# Mutational analysis of a minibinder against a winged helix-turn-helix regulator

The binder covered a largely helical surface of a winged helix-turn-helix transcriptional regulator from Acidimicrobiales. Leucines, alanines and other nonpolar residues formed an elongated strip, bordered by charged side chains and joined at one end by the target's N-terminal region. All structures and outcomes described here, including every effect on binding, were predicted by computation rather than measured.

Target sequence: MHPLEAISEPRRREILARLAELGSVSVSELADTLPVSRPAVSQHLRILLDAGIVDERRDGRRRLYSINPDGLTRARAAIEVFLVNELDDLETAARNFARFAPTTGSEDPTHG

Starting design, a three-helix minibinder of 67 residues: QSFLEKKILDYIEYLKRNGGKKVIEAIKERIKELRKFIKENPPPDAKGMIEVLDIYEEFVKILEELQ

Each variant was made from the working design, meaning the best found so far. Residues belong to the binder unless identified as the target's.

## Y11R/F37G/L53H

Against the starting design, Y11R/F37G/L53H was computed to be strongly negative for binding. Glycine removed the packing of F37, in helix 2, against target A94, R95 and A98, while H53 in helix 3 only grazed target L90. In helix 1, R11 formed a salt bridge with target E80 but lost target V81, and the binder shifted. Lost nonpolar packing was a plausible cause.

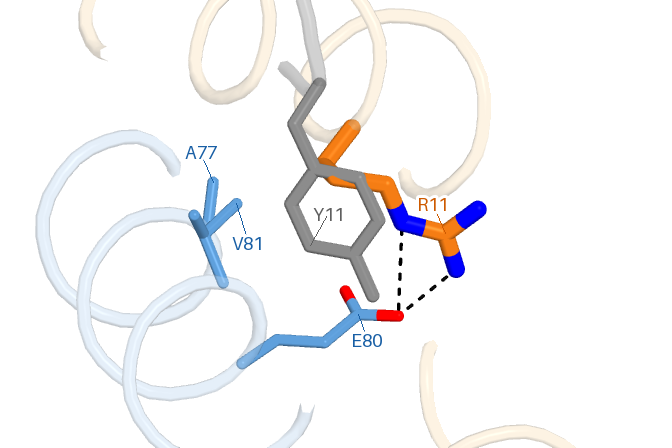
Y11R beside target A77, E80 and V81, with the old side chain gray, the new one orange and target residues blue. In every panel, a dashed line is a polar contact in that particular model; the text follows the consensus of the predictions, so the two can differ.

## L34V/I38M/Y56M

With L34V/I38M/Y56M, predicted affinity was maintained. In helix 3, M56 lost the tyrosine's hydrogen bond to target E86 but still lay against target L83, E86 and L87, suggesting that the bond was dispensable. In helix 2, M38 kept target A94, while the shorter V34 relinquished target L90, which V52 now contacted.

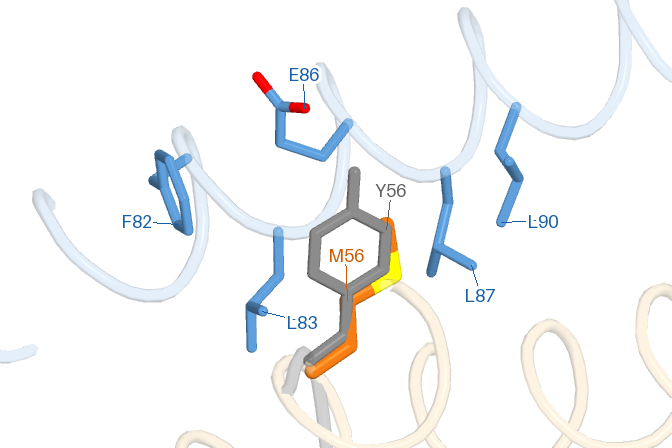
Y56M beside target L83, E86 and L87.

## I8F/D10P/Y56F

Modelled with the target, I8F/D10P/Y56F seemed no different as a binder. F56 preserved the tyrosine's packing without its hydroxyl. In helix 1, position 8 moved from target A77 and A78 to target V81 and N85, and Y11 lost target E80. P10 made no lasting contact and was apparently tolerated, although proline usually disturbs helices.

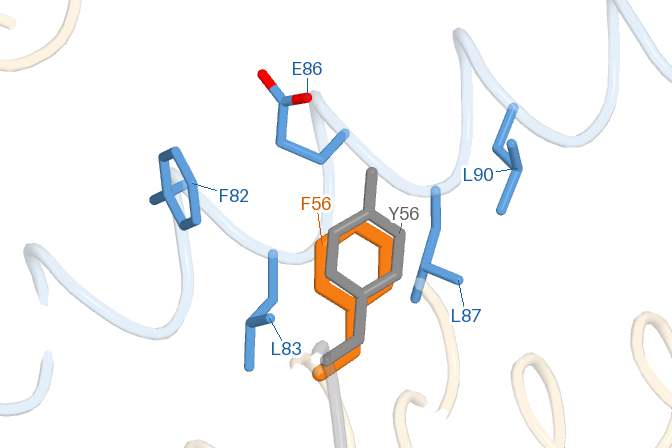
Y56F beside target L83, E86 and L87.

## R30K/P42L/L63Q

The computed effect of R30K/P42L/L63Q on binding was strongly negative. The variant could not be placed reliably, leaving its contacts unknown. Previously, R30 in helix 2 had formed salt bridges with target D88 and E91, and L63 in helix 3 had rested against target R76, I79 and E80. Disturbing either seemed a likelier cause than replacing the peripheral loop residue P42.

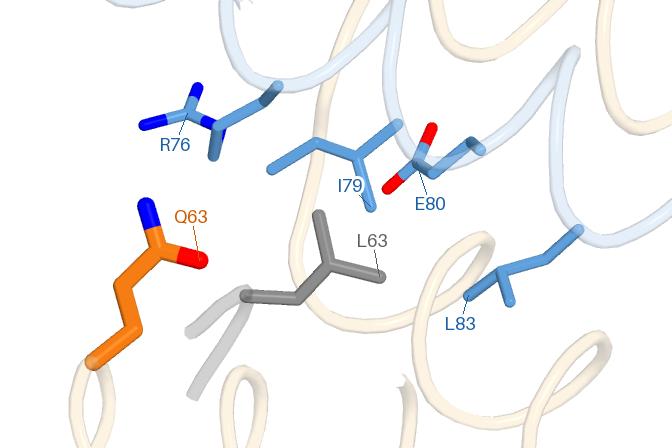
L63Q, superimposed on the earlier pose, beside target R76, I79 and E80.

## Y11N/V23L/E25K

Predicted affinity held steady with Y11N/V23L/E25K. N11 retained a hydrogen bond to target E80 and added one to the backbone of target A77, so an aromatic ring appeared unnecessary here. In helix 2, L23 met target E80 as valine had, and position 25 remained outside the interface.

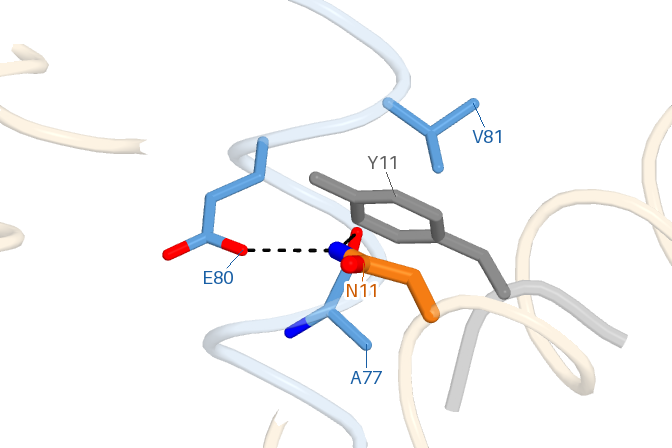
Y11N beside target A77, E80 and V81.

## L4Y/Y56M/L66Y

In the modelled complex, L4Y/Y56M/L66Y appeared to be a weaker binder. Y4 newly reached target V81, and Y66, at the end of helix 3, added target L16 to the leucine's contacts. These gains did not explain the decline. M56 again lacked the hydrogen bond, but its earlier tolerance cast suspicion on the new tyrosines.

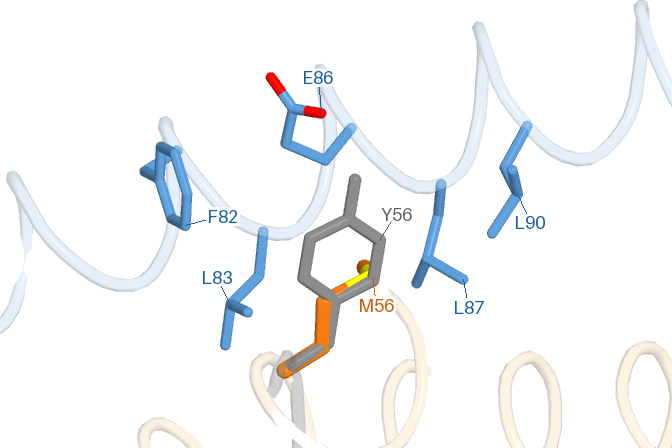
Y56M among target F82, L83, E86, L87 and L90.

## V52Q/Y56W/L63F

Relative to the working design, V52Q/Y56W/L63F was computed to be highly unfavorable for binding. W56 retained only target L83, F63 moved toward target L72 and A75, and Q52, like valine, merely brushed target L90. The salt bridge from E65 to target R13 also disappeared. The larger rings may have kept helix 3 from seating closely.

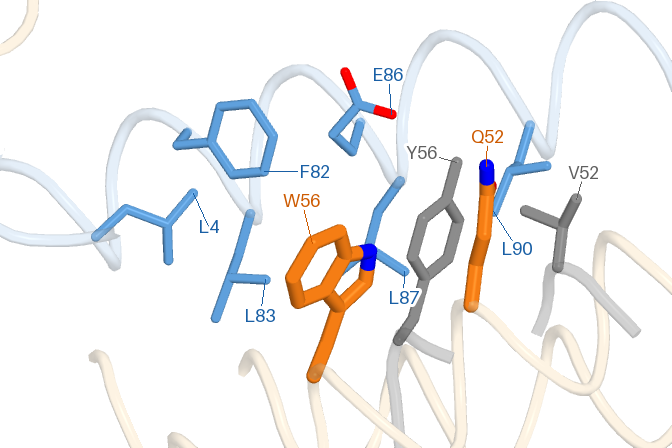
Y56W and V52Q beside target L83, E86, L87 and L90.

## I8F/L34W/Y56V

Predicted affinity worsened sharply with I8F/L34W/Y56V. F8 gained target V81 and W34 gained target A94, whereas V56 lost target E86. Along helix 2, R30 lost its salt bridge to target E91, I31 left target L87, and F37 left target A94. The tryptophan may have displaced its neighbors, although valine's small size and poor helix propensity could also have contributed.

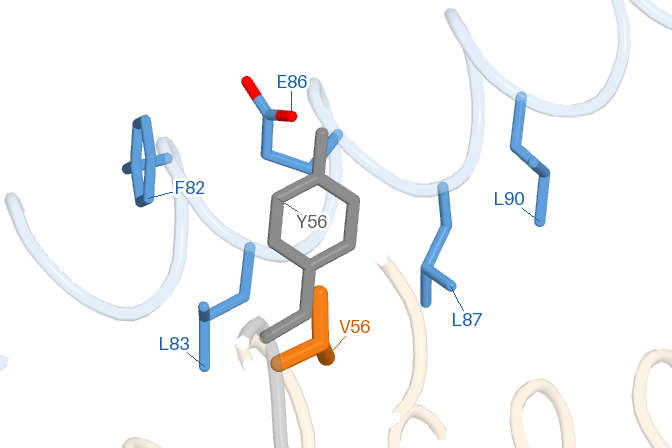
Y56V beside target L83, E86 and L87.

## I24M/L34V/M49E

The I24M/L34V/M49E variant was modelled as a weaker binder. M49 in helix 3 had covered target L90, A93 and A94, of which glutamate kept only the leucine. Position 24 was marginal to the interface, and V34 retained target L90 and E91, making a charge on this nonpolar patch the likeliest cause.

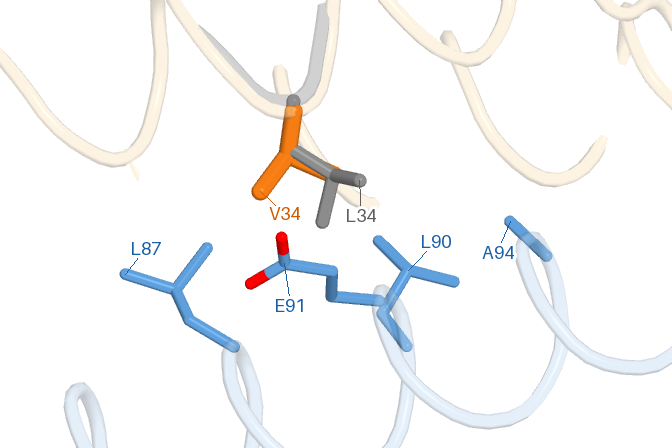
L34V beside target L90 and E91.

## Y11F/R30N/L53V

Computation found Y11F/R30N/L53V strongly negative for binding, with no dependable arrangement of the complex. Phenylalanine lacked the hydroxyl that had bonded to target E80, asparagine lacked the charge that had paired with target D88 and E91, and valine offered less reach toward target L90. Their contributions could not be separated.

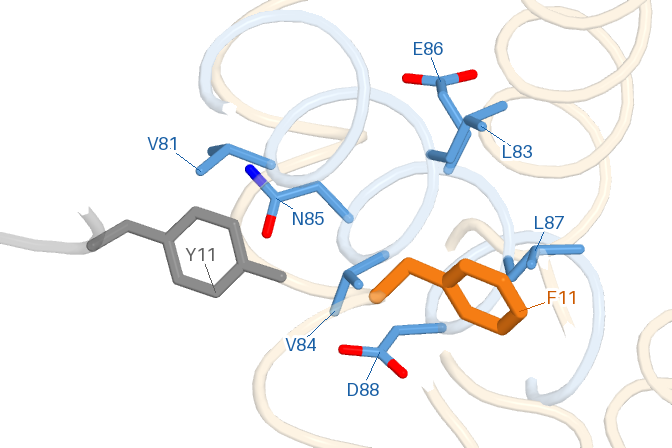
Y11F, superimposed on the earlier pose, with target V81, V84 and N85.

## L4V/I31R/L53M

With L4V/I31R/L53M, predicted affinity fell steeply, and the binder's placement became uncertain. I31 in helix 2 and L53 had contacted target L87 and L90, respectively, whereas binder L4 had no steady partner. Burying arginine against these leucines would probably be costly, although L53M could not be excluded.

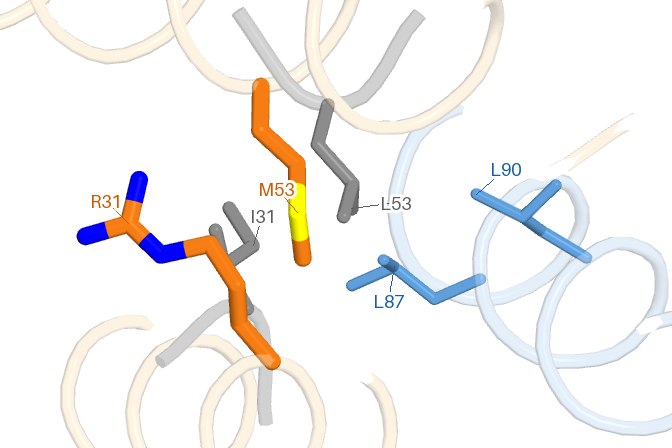
L53M and I31R, superimposed on the earlier pose, beside target L87 and L90.

## E13K/P43L/V52R

Modelled in complex, E13K/P43L/V52R seemed a stronger binder, and it became the working design. In the loop, where proline had touched only target F97, L43 also reached target A94 and A98. R52 formed a salt bridge with target E86 and lay against target L90, which L34 ceased to contact. K13 had no steady partner. Broader nonpolar coverage and the new charge pair could each have helped.

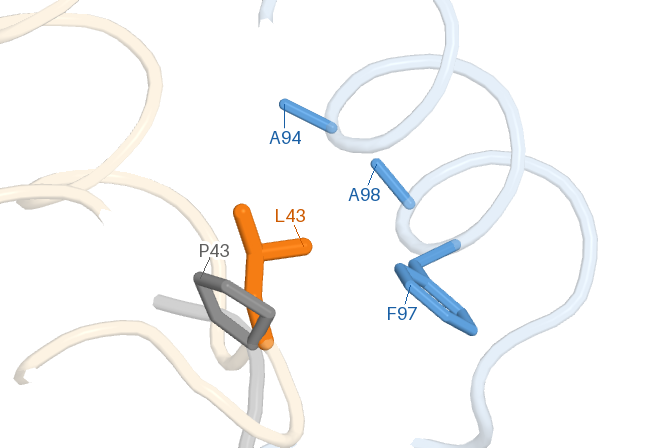
P43L beside target A94, F97 and A98.

## V23N/E65T/L66M

Against the new working design, V23N/E65T/L66M was computed to be negative for binding. T65 gave up the salt bridge to target R13, and M66 lost the backbone hydrogen bond to target R76 while gaining target I7 and A75. N23 exchanged packing for a hydrogen bond with target E80. The polar losses at the end of helix 3 may have outweighed the gains.

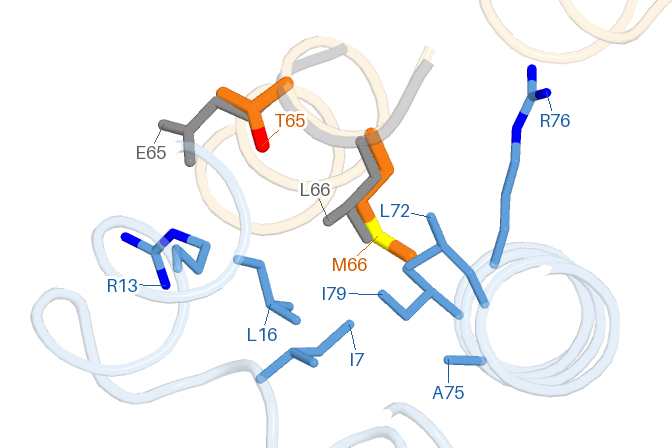
L66M and E65T beside target I7, R13, L72 and R76.

## F37N/L43S/L53R

Predicted affinity dropped greatly with F37N/L43S/L53R, and no trustworthy pose emerged. The replaced side chains had together covered target L90, A94, R95, F97 and A98. Polar substitutes were presumably ill suited to this mostly hydrophobic surface.

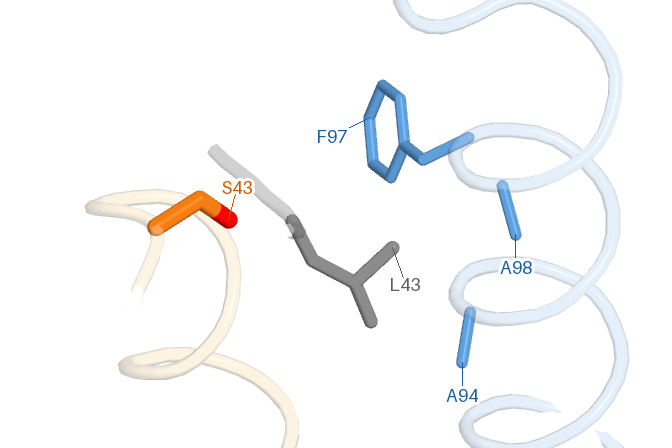
L43S, superimposed on the earlier pose, beside target A94, F97 and A98.

## L15F/K16W/F59L

As modelled, L15F/K16W/F59L appeared to bind about as well as the working design. Both new rings in helix 1 reached target T73, and F15 also met target R76 and E80. In helix 3, L59 kept target L4, F82 and L83 but lost target I79. The changes may have been minor or may have cancelled out.

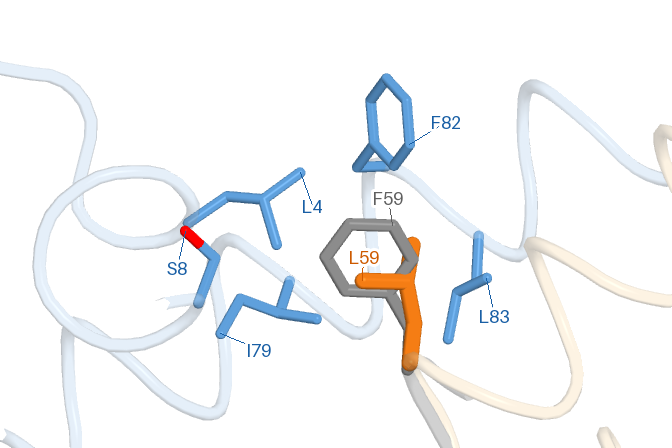
F59L beside target L4, I79, F82 and L83.

## K16L/F37Y/F59I

The computed effect of K16L/F37Y/F59I was positive for binding, and this variant became the working design. L16 made no lasting contact, Y37 retained target A94, R95 and A98, and I59 kept target L4 and L83 while losing target I79 and F82. These contacts did not account for the improvement.

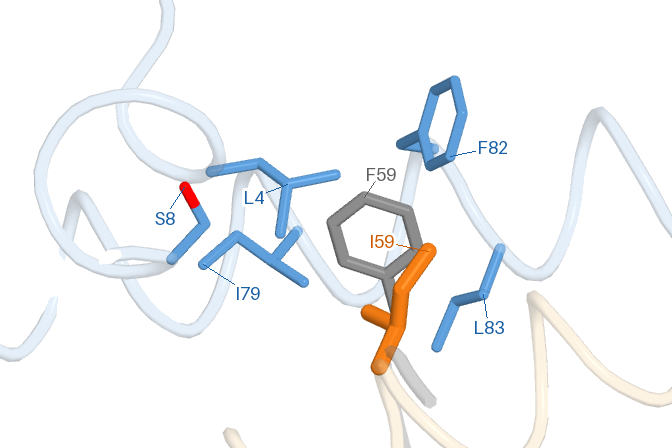
F59I beside target L4, I79, F82 and L83.

## F3Y/L9M/I12V

With F3Y/L9M/I12V, predicted affinity was maintained, and the working design was kept. Within helix 1, Y3 stayed clear of the target, M9 skimmed target R74, and V12 gained packing against that arginine. Such peripheral contacts apparently added little.

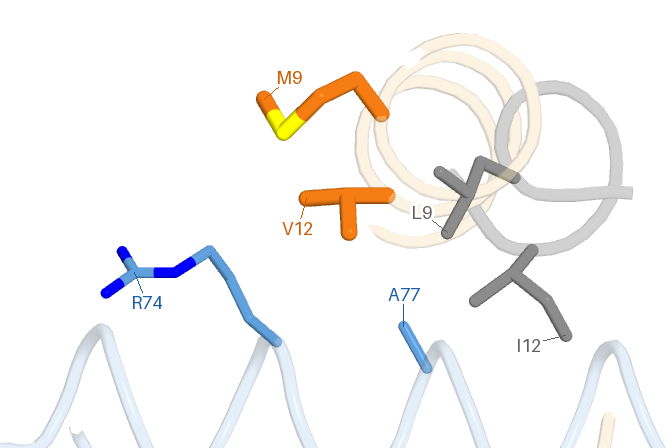
I12V and L9M beside target R74 and A77, with the earlier binder superimposed on the new pose.

## E13K/K16L/F37Y/P43L/V52R/F59I

The best design overall combined E13K/P43L/V52R with K16L/F37Y/F59I. It was predicted to bind better than the starting design, and its interface was modelled with confidence.

Final sequence: QSFLEKKILDYIKYLLRNGGKKVIEAIKERIKELRKYIKENPLPDAKGMIERLDIYEEIVKILEELQ

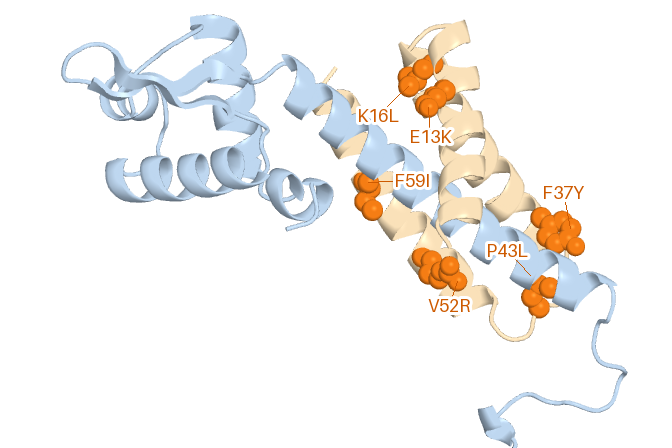
The final complex, with the target pale blue, the binder pale orange and side chains that differ from the start as orange spheres.

## What the predictions favored

The predictions favored an interface carried by helices 2 and 3 and their connecting loop, although no mutation was tested alone. Nonpolar I31, M49 and L53 covered the strip around target L87 and L90, while an aromatic residue at 37 and leucine at 43 covered target A94 to A98. Complementary charges lined the edges, with R30 facing target D88 and E91, R52 facing target E86, and E65 facing target R13. Tyrosine, phenylalanine or methionine could serve at 56, and isoleucine, leucine or phenylalanine at 59. Helix 1 accepted varied substitutions.

The changes to avoid, judging from variants predicted to bind worse, were polar or charged residues at 31, 43, 49, 53 and 63, loss of the ring at 37, replacement of R30 or E65, tryptophan or valine at 56, and bulky aromatics in place of the leucines at 34, 63 and 66.